# Fitting a helical minibinder to a transporter-associated domain

A binding site built on exposed β-strands poses a mixed chemical problem. Its nonpolar side chains offer surface to bury, but they lie among lysines and acidic residues that interact well with water. A binder has to cover the oily parts without leaving those charges stranded. Here the site belongs to a transporter associated domain-containing protein from Eubacteriales, and the sequence may represent just one domain of it.

Target sequence: EEDSIIKCEDNSYIVDGKVLIEDISEFLYIDIEDEHIDTIGGWAYAQLDSYPKVNDKFTYKNYEFTILKCNRKRINKLLIKNLSDK

The binder is a 92-residue helical miniprotein that meets the target mainly through helices 3 and 4.

Starting design: GAKILLNRLKNIRNKLKAGEDAKTVGRQLADLFKDIKAFRKSKGMPEASELVDDIAYTFDHFEMAAGKDEAAARSLLEIIIIRLNVAINQAQ

Predicted complex (target, then binder):
Amino acid sequence: EEDSIIKCEDNSYIVDGKVLIEDISEFLYIDIEDEHIDTIGGWAYAQLDSYPKVNDKFTYKNYEFTILKCNRKRINKLLIKNLSDK
Amino acid sequence: GAKILLNRLKNIRNKLKAGEDAKTVGRQLADLFKDIKAFRKSKGMPEASELVDDIAYTFDHFEMAAGKDEAAARSLLEIIIIRLNVAINQAQ
């Protein structure tokens, strides 16, 4: 119903966890690869030290990832913010 | 219209950045959310939508954090502000 990648103000994006790593990598011009994980939600899950919680954050290259919606098994929505200078 | 709602949202964001009490900001955003839902309805948008449900979900998490983890509470308010902005713009 909602678009799977939504551009927001301040160079941030709301991204559905089911979006493929390949697609978001091309969209953001960021090199994200994983031999076993296909989705950005799955990849983000693997970056966390524990089960995902809403508002958990991590940085990868020039982007900050914030968990917007999740349960113990998956991340459903992410906020991805470009930290680069204007 | 949408311009008025966006201005209200901007003012609340400025209050949050200026350090206004998180529970006060949360109440202001909840009131604005009611008006945004009414605006969306006036534009023919369905009452049930993933975005509206996700905003409510984030408010629930804010309520759990408020008064317990102030950094988390303020971060969740920023997320709510971002989502409310999208909700207004979709109905524009």
């Amino acid at each position: 119903e909602e678009d799977s990648i939504i551009k927001c103000e301040d160079n941030s994006y709301i991204v559905d966890g089911k979006v493929l790593i390949e697609d978001i990598s091309e969209f953001l011009y960021i090199d994200i690869e994983d031999e076993h994980i296909d989705t950005i939600g799955g990849w983000a899950y693997a970056q966390l030290d524990s089960y995902p919680k809403v508002n958990d954050k991590f940085t990868y290259k020039n982007y900050e990832f914030t968990i917007l919606k999740c349960n113990r098994k998956r991340i459903n929505k992410l906020l991805i913010k470009n930290l680069s200078d204007k | 219209g949408a311009k008025i709602l966006l201005n209200r949202l901007k003012n609340i964001r400025n209050k949050l950045k200026a350090g206004e009490d998180a529970k006060t900001v949360g109440r202001q955003l909840a009131d604005l959310f009611k008006d945004i839902k009414a605006f969306r309805k006036s534009k023919g948008m369905p009452e049930a939508s993933e975005l509206v449900d996700d905003i409510a979900y984030t408010f629930d998490h804010f309520e759990m954090a408020a008064g317990k983890d102030e950094a988390a509470a303020r971060s969740l308010l920023e997320i709510i502000i971002i989502r409310l902005n999208v909700a207004i713009n979709q109905a524009q």

All structures and binding effects described here are computed, and none has been checked by experiment. Each variant is made from the best design so far and compared with it.

## 1. D54Q and V86T

With D54Q and V86T, predicted affinity decreases sharply. The binder's D54, on helix 3, forms salt bridges with target K69 and K77, despite lying near the target's acidic E2. Binder V86, on helix 4, rests against target I6. Glutamine removes the charge, and threonine brings a hydroxyl to a nonpolar contact. Either could hurt, but the variant has no reliable bound structure to examine.

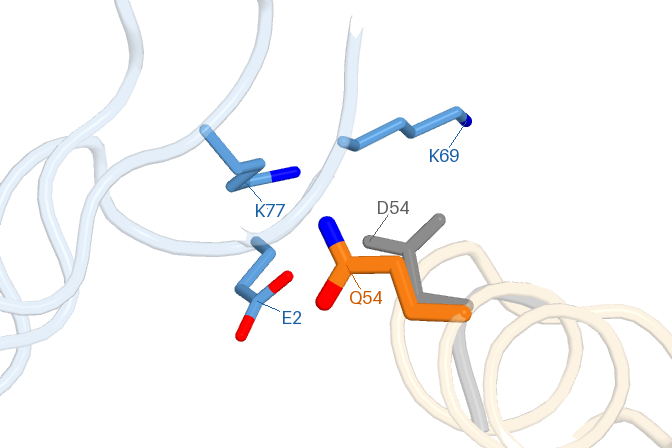
D54Q overlaid on the earlier pose near target E2, K69 and K77, with the old side chain in gray, the new in orange and target residues in blue. Here and below, any dashes link polar atoms that lie close in one sampled model; the discussion ignores those that don't recur across predictions.

## 2. I79S and I82M

Computed binding goes down steeply with I79S and I82M. On binder helix 4, I79 contacts target L68 and I82 contacts target C8. Serine is small and polar, while methionine is nonpolar but more flexible than isoleucine. The binder can no longer be placed with confidence, plausibly because this hydrophobic patch is less well filled.

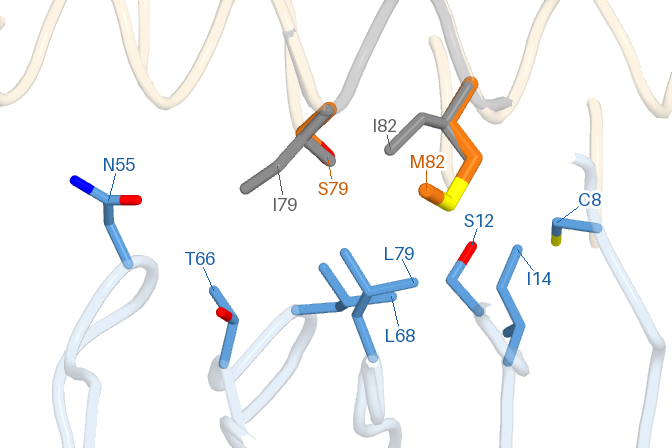
I79S and I82M superimposed on the earlier pose, near target C8, I14, L68 and L79.

## 3. I79R and V86A

Pairing I79R with V86A is expected to reduce affinity greatly. Arginine brings a long, charged side chain to the spot facing target L68, and alanine shortens the binder's reach toward target I6. No dependable complex emerges, so poorer packing at these sites is only an inference.

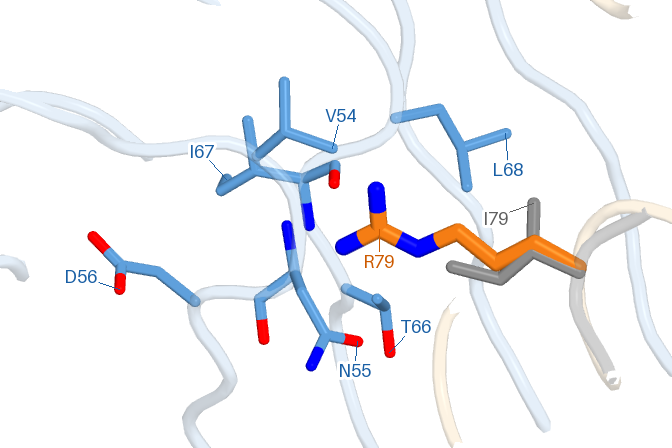
I79R laid onto the earlier pose, near target N55, T66 and L68.

## 4. Y57D and S75T

Y57D and S75T bring a large decrease in predicted affinity. Binder Y57, on helix 3, lies against target V54 and K69 and hydrogen bonds to the backbone of target C70. Binder S75, on helix 4, hydrogen bonds to target N55 and K57. Aspartate lacks the ring's surface and reach, whereas threonine keeps a hydroxyl but adds a methyl group. The binding mode becomes uncertain, and the two effects cannot be separated.

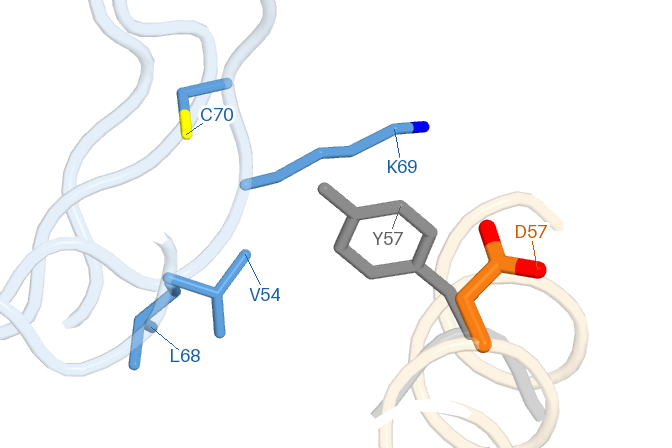
Y57D overlaid on the earlier pose, beside target V54, K69 and C70.

## 5. I79V and N85R

Computed binding goes down with I79V and N85R, both on helix 4. The smaller valine still touches target L68. Binder N85 only grazes target E9, while its arginine replacement packs against that residue and forms a salt bridge. Binder I82 also picks up target L79. These apparent gains do not explain the decline, and they show that a new salt bridge need not mean a better design.

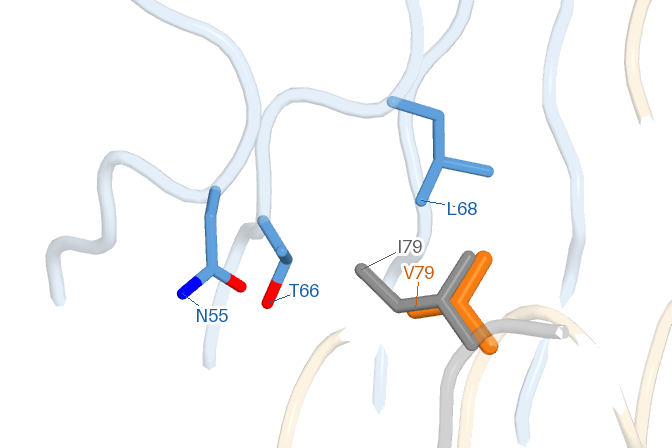
I79V beside target N55, T66 and L68.

## 6. I82T and Q90I

Together, I82T and Q90I are expected to reduce affinity substantially. Threonine puts a smaller, more polar group where binder I82 meets target C8. Near the end of helix 4, isoleucine replaces a glutamine that brushes the target's charged E2. Both changes seem poorly matched to their neighbors, though there is no trustworthy pose to confirm it.

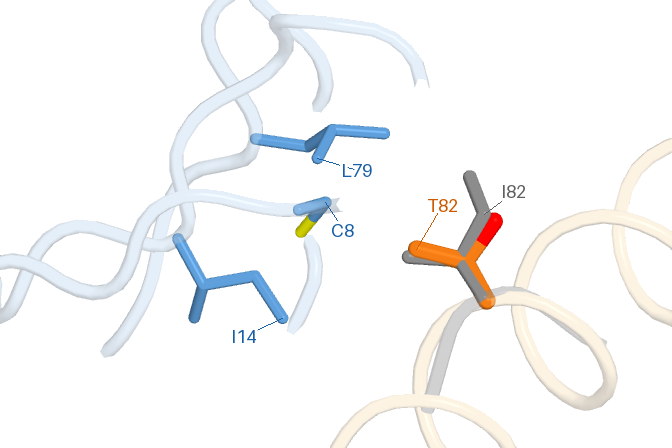
I82T with target C8, I14 and L79.

## 7. L51F and R83K

Predicted affinity decreases markedly with L51F and R83K. Binder L51, on helix 3, leans on target E2. Binder R83, on helix 4, forms a salt bridge with that glutamate and contacts target I14, but also sits near the target's positive K77. Phenylalanine adds bulk, and lysine keeps the charge while losing arginine's flat end group. Shape may be the trouble, but the modeled arrangement is too uncertain to tell.

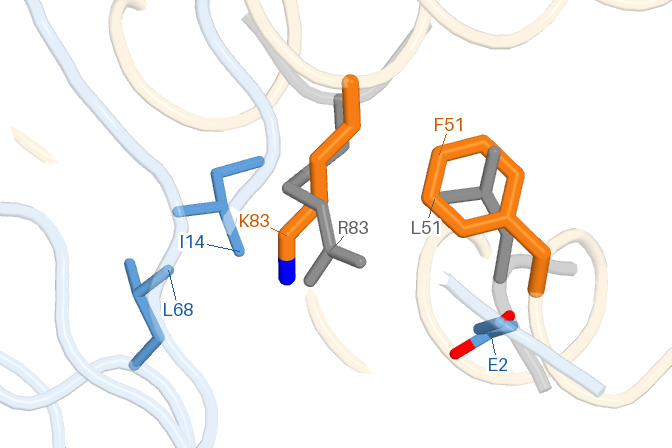
L51F and R83K near target E2, I14 and L68.

## 8. D54L and Y57V

D54L and Y57V send computed binding far down. Leucine cannot form the salt bridges to target K69 and K77, and valine has neither the ring that covers target V54 nor a hydroxyl for the backbone of target C70. No convincing complex is found, consistent with helix 3 losing much of its hold.

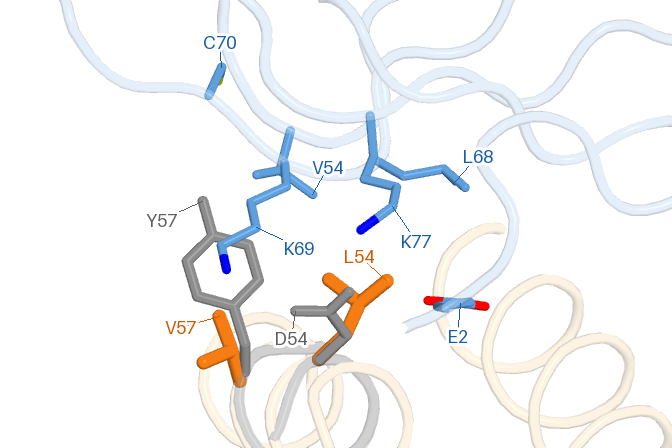
D54L and Y57V placed on the earlier pose, near target V54, K69, C70 and K77.

## 9. H61V and L76Y

The combination of H61V and L76Y is expected to reduce affinity severely. Binder H61, on helix 3, touches target V54, and binder L76, on helix 4, touches the adjacent target N55. Valine might leave a gap and tyrosine might crowd its neighbors, but the variant's placement is unresolved. The starting design remains the best design so far.

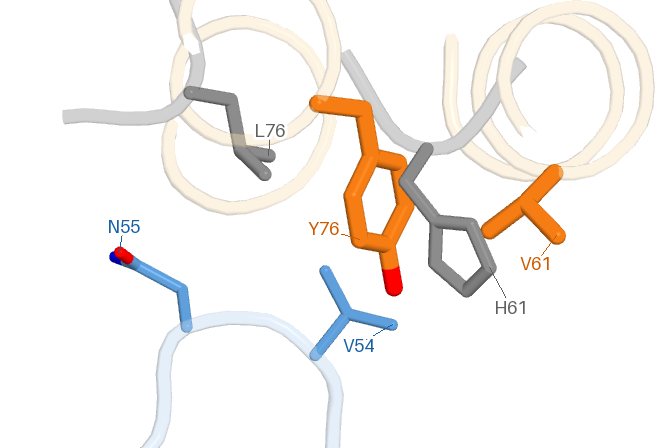
H61V and L76Y beside target V54 and N55.

## 10. I79F and I82W

With I79F and I82W, computed binding goes down by a wide margin. Aromatic rings replace the isoleucines facing target L68 and C8, and the binder finds no well-defined position. Since both replacements are hydrophobic, the result suggests that size and shape matter here as well.

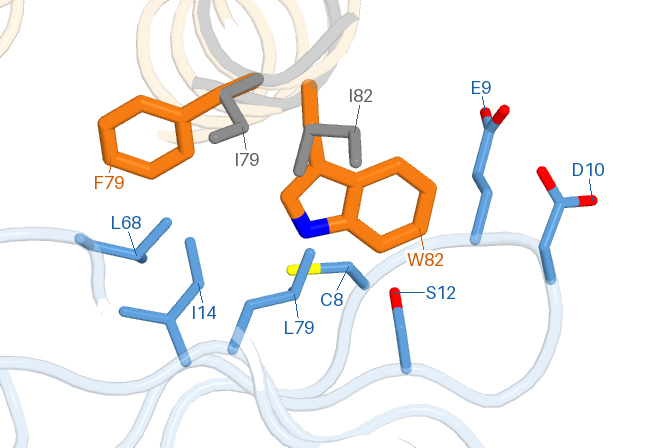
I79F and I82W overlaid on the earlier pose, near target C8, I14, L68 and L79.

## 11. Q28E and A72K

Predicted affinity increases with Q28E and A72K. On helix 4, binder A72 hardly reaches target N55, whereas the longer lysine lies against it. Position 28, on helix 2, has no persistent target contact before or after. Meanwhile, target E2 loses both its salt bridge to binder R83 and its unfavorable proximity to binder D54. The lysine's reach is a plausible contributor, though it is not tested alone. Both changes carry forward.

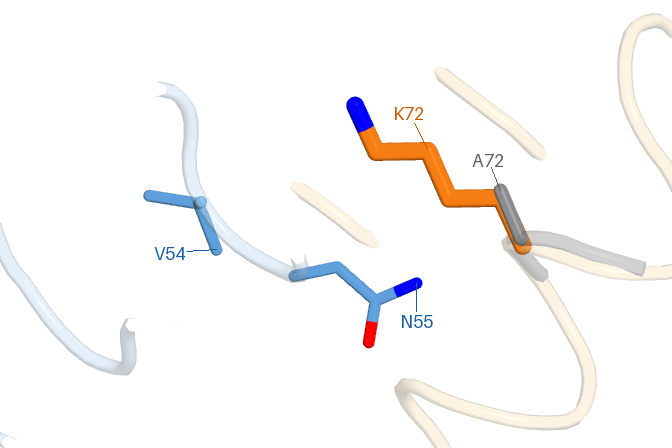
A72K next to target V54 and N55.

## 12. H61Q and R83F

H61Q and R83F are expected to reduce affinity. Phenylalanine keeps the contact with target I14, adds target L68 and removes a positive charge near target K77. Glutamine, however, lets go of target V54. Binder Y57 also loses target V54 and its bond to the target C70 backbone, and binder K72 leaves target N55. These losses may outweigh any benefit from the ring, and neither change is kept.

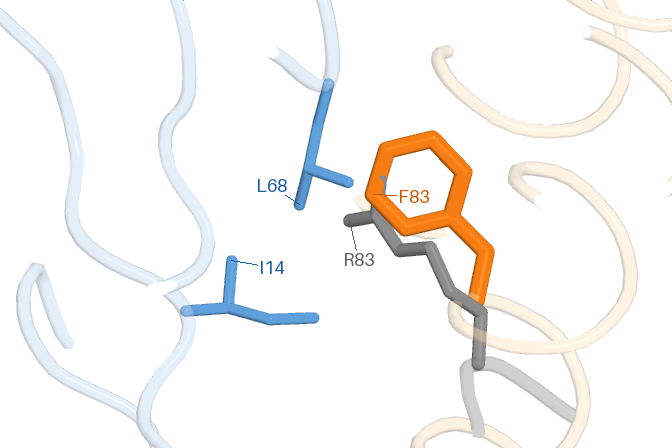
R83F with target I14 and L68.

## 13. R13K and I82L

Computed binding goes up with R13K and I82L. Leucine branches farther from the backbone than isoleucine, and here it touches target L79 as well as C8. On helix 1, the lysine gives up arginine's salt bridge to target D10 and only skims target E9. Elsewhere, binder K72 gains a hydrogen bond to the backbone of target V54, and binder Q90 gains one to target E2. The improved fit apparently offsets the lost salt bridge, and this becomes the best design so far.

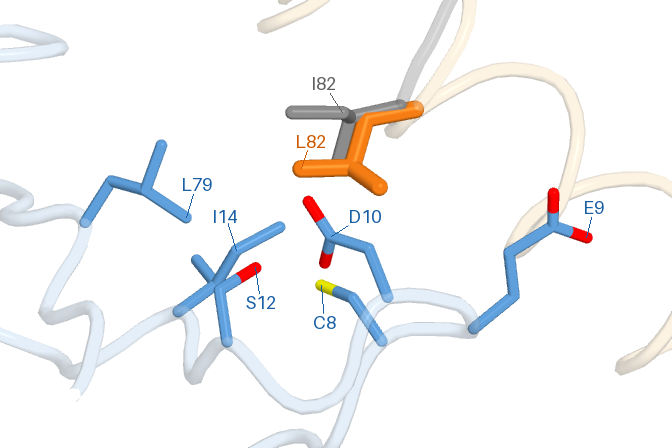
I82L among target C8, I14 and L79.

## 14. L76I and L82I

Predicted affinity decreases with L76I and L82I. Binder residue 76 still meets target N55, but the restored I82 holds only target C8 and loses target L79. The hydrogen bond from binder K72 to the target V54 backbone also disappears. This supports a preference for leucine at position 82, although L76I may share responsibility. Both leucines stay.

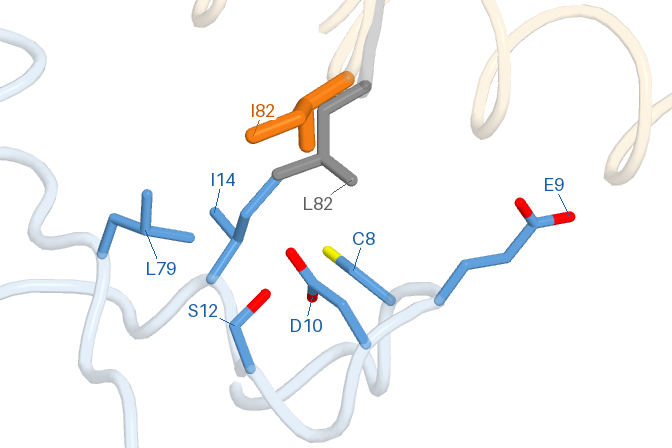
L82I near target C8, I14 and L79.

## 15. H61V and N85H

H61V and N85H are expected to reduce affinity strongly. In the best design so far, binder N85 packs against target E9 and hydrogen bonds to it, while binder H61 contacts target V54. A histidine ring may not reproduce asparagine's geometry, and valine may fall short of its partner. As in the earlier variant containing H61V, no credible pose results, but neither variant isolates that change.

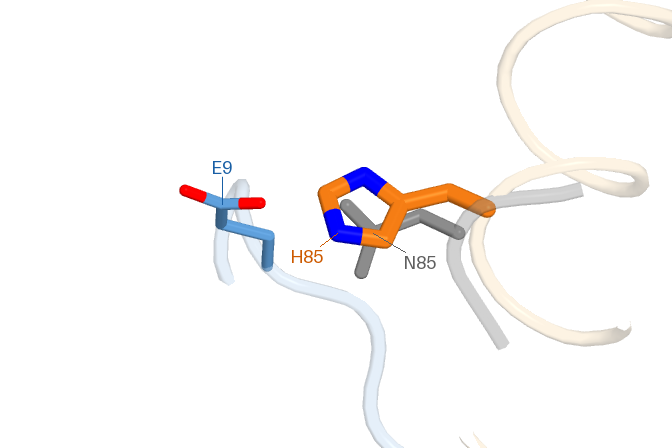
N85H beside target E9.

## 16. I36V and R83Y

I36V and R83Y are expected to enhance affinity. Tyrosine preserves the packing against target I14 without putting a positive charge near target K77, and arginine's salt bridge to target E2 is already gone. That glutamate now hydrogen bonds to binder S49 and the backbone of binder E50 instead of binder Q90. Position 36, on helix 2, makes no lasting target contact with either side chain. Relief of charge repulsion is a reasonable explanation, though an indirect effect of I36V is possible. Both changes are kept.

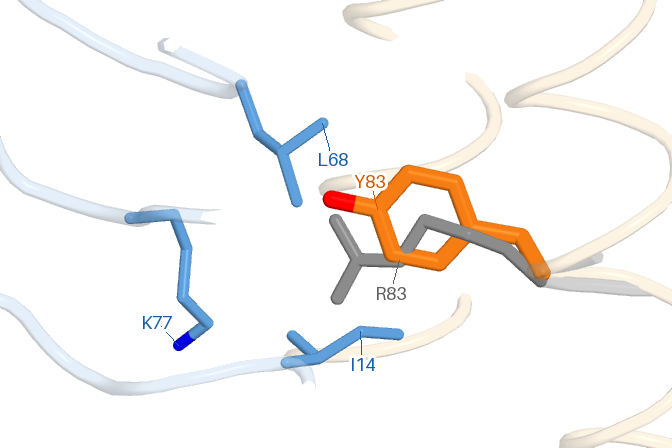
R83Y with target I14, L68 and K77.

## 17. H61E and L82I

Computed binding goes down sharply with H61E and L82I. Glutamate loses histidine's contact with target V54, and isoleucine trades firm packing on target C8 and L79 for glancing contacts with target I14, L68 and L79. Binder Y57 loses target V54 and C70, and binder K72 loses its hydrogen bond to the target backbone. New contacts from binder S75, L76 and E78 around target V54 and N55 do not appear to compensate. The variant containing H61Q disturbs Y57 in the same way, suggesting that H61 helps keep helix 3 seated.

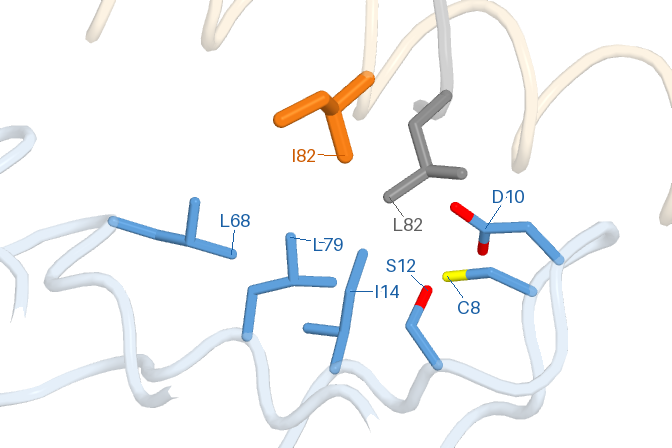
L82I among target C8, I14, L68 and L79.

## What this target wants from a binder

The best design overall is variant 16, which carries R13K, Q28E, I36V, A72K, I82L and R83Y. Its predicted affinity is far higher than that of the starting design, and its interface is modeled with confidence.

Final design: GAKILLNRLKNIKNKLKAGEDAKTVGRELADLFKDVKAFRKSKGMPEASELVDDIAYTFDHFEMAAGKDEAKARSLLEIIILYLNVAINQAQ

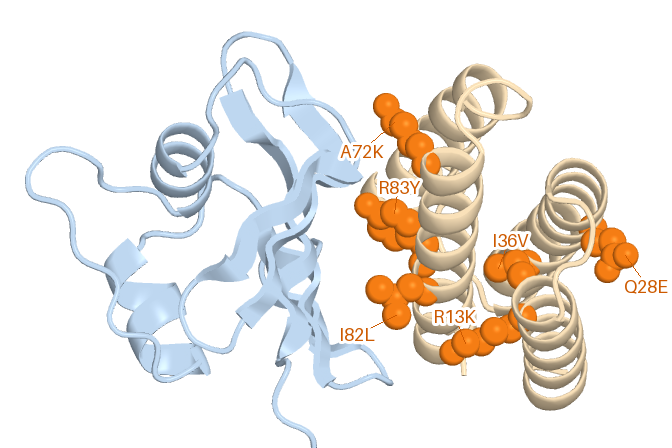
The whole final complex, with the target in pale blue, the binder in pale orange and side chains that differ from the start as orange spheres.

On binder helix 4, the predictions favor medium-sized aliphatic side chains: I79 against target L68, L82 against target C8 and L79, and V86 against target I6. Beside them, the uncharged ring of binder Y83 covers target I14. On helix 3, they favor keeping the rings of Y57 and H61 over target V54, with the tyrosine bonded to the target C70 backbone.

Around this core, the favored design meets polar groups with polar partners. Binder E50 and D54 offer negative charge to target K77, and D54 also pairs with target K69. Binder K72 reaches target V54 and N55, binder S75 hydrogen bonds to target N55 and K57, and binder S49 and N85 meet target E2 and E9, respectively.

Because the changes come in pairs, preferences at single positions remain inferences. Still, the predictions argue against polar or bulky aromatic residues at binder positions 79 and 82, against a smaller or more polar residue at 86, and against replacing D54, Y57 or H61. They favor keeping these anchors while refining side-chain shape and avoiding like charges across the interface.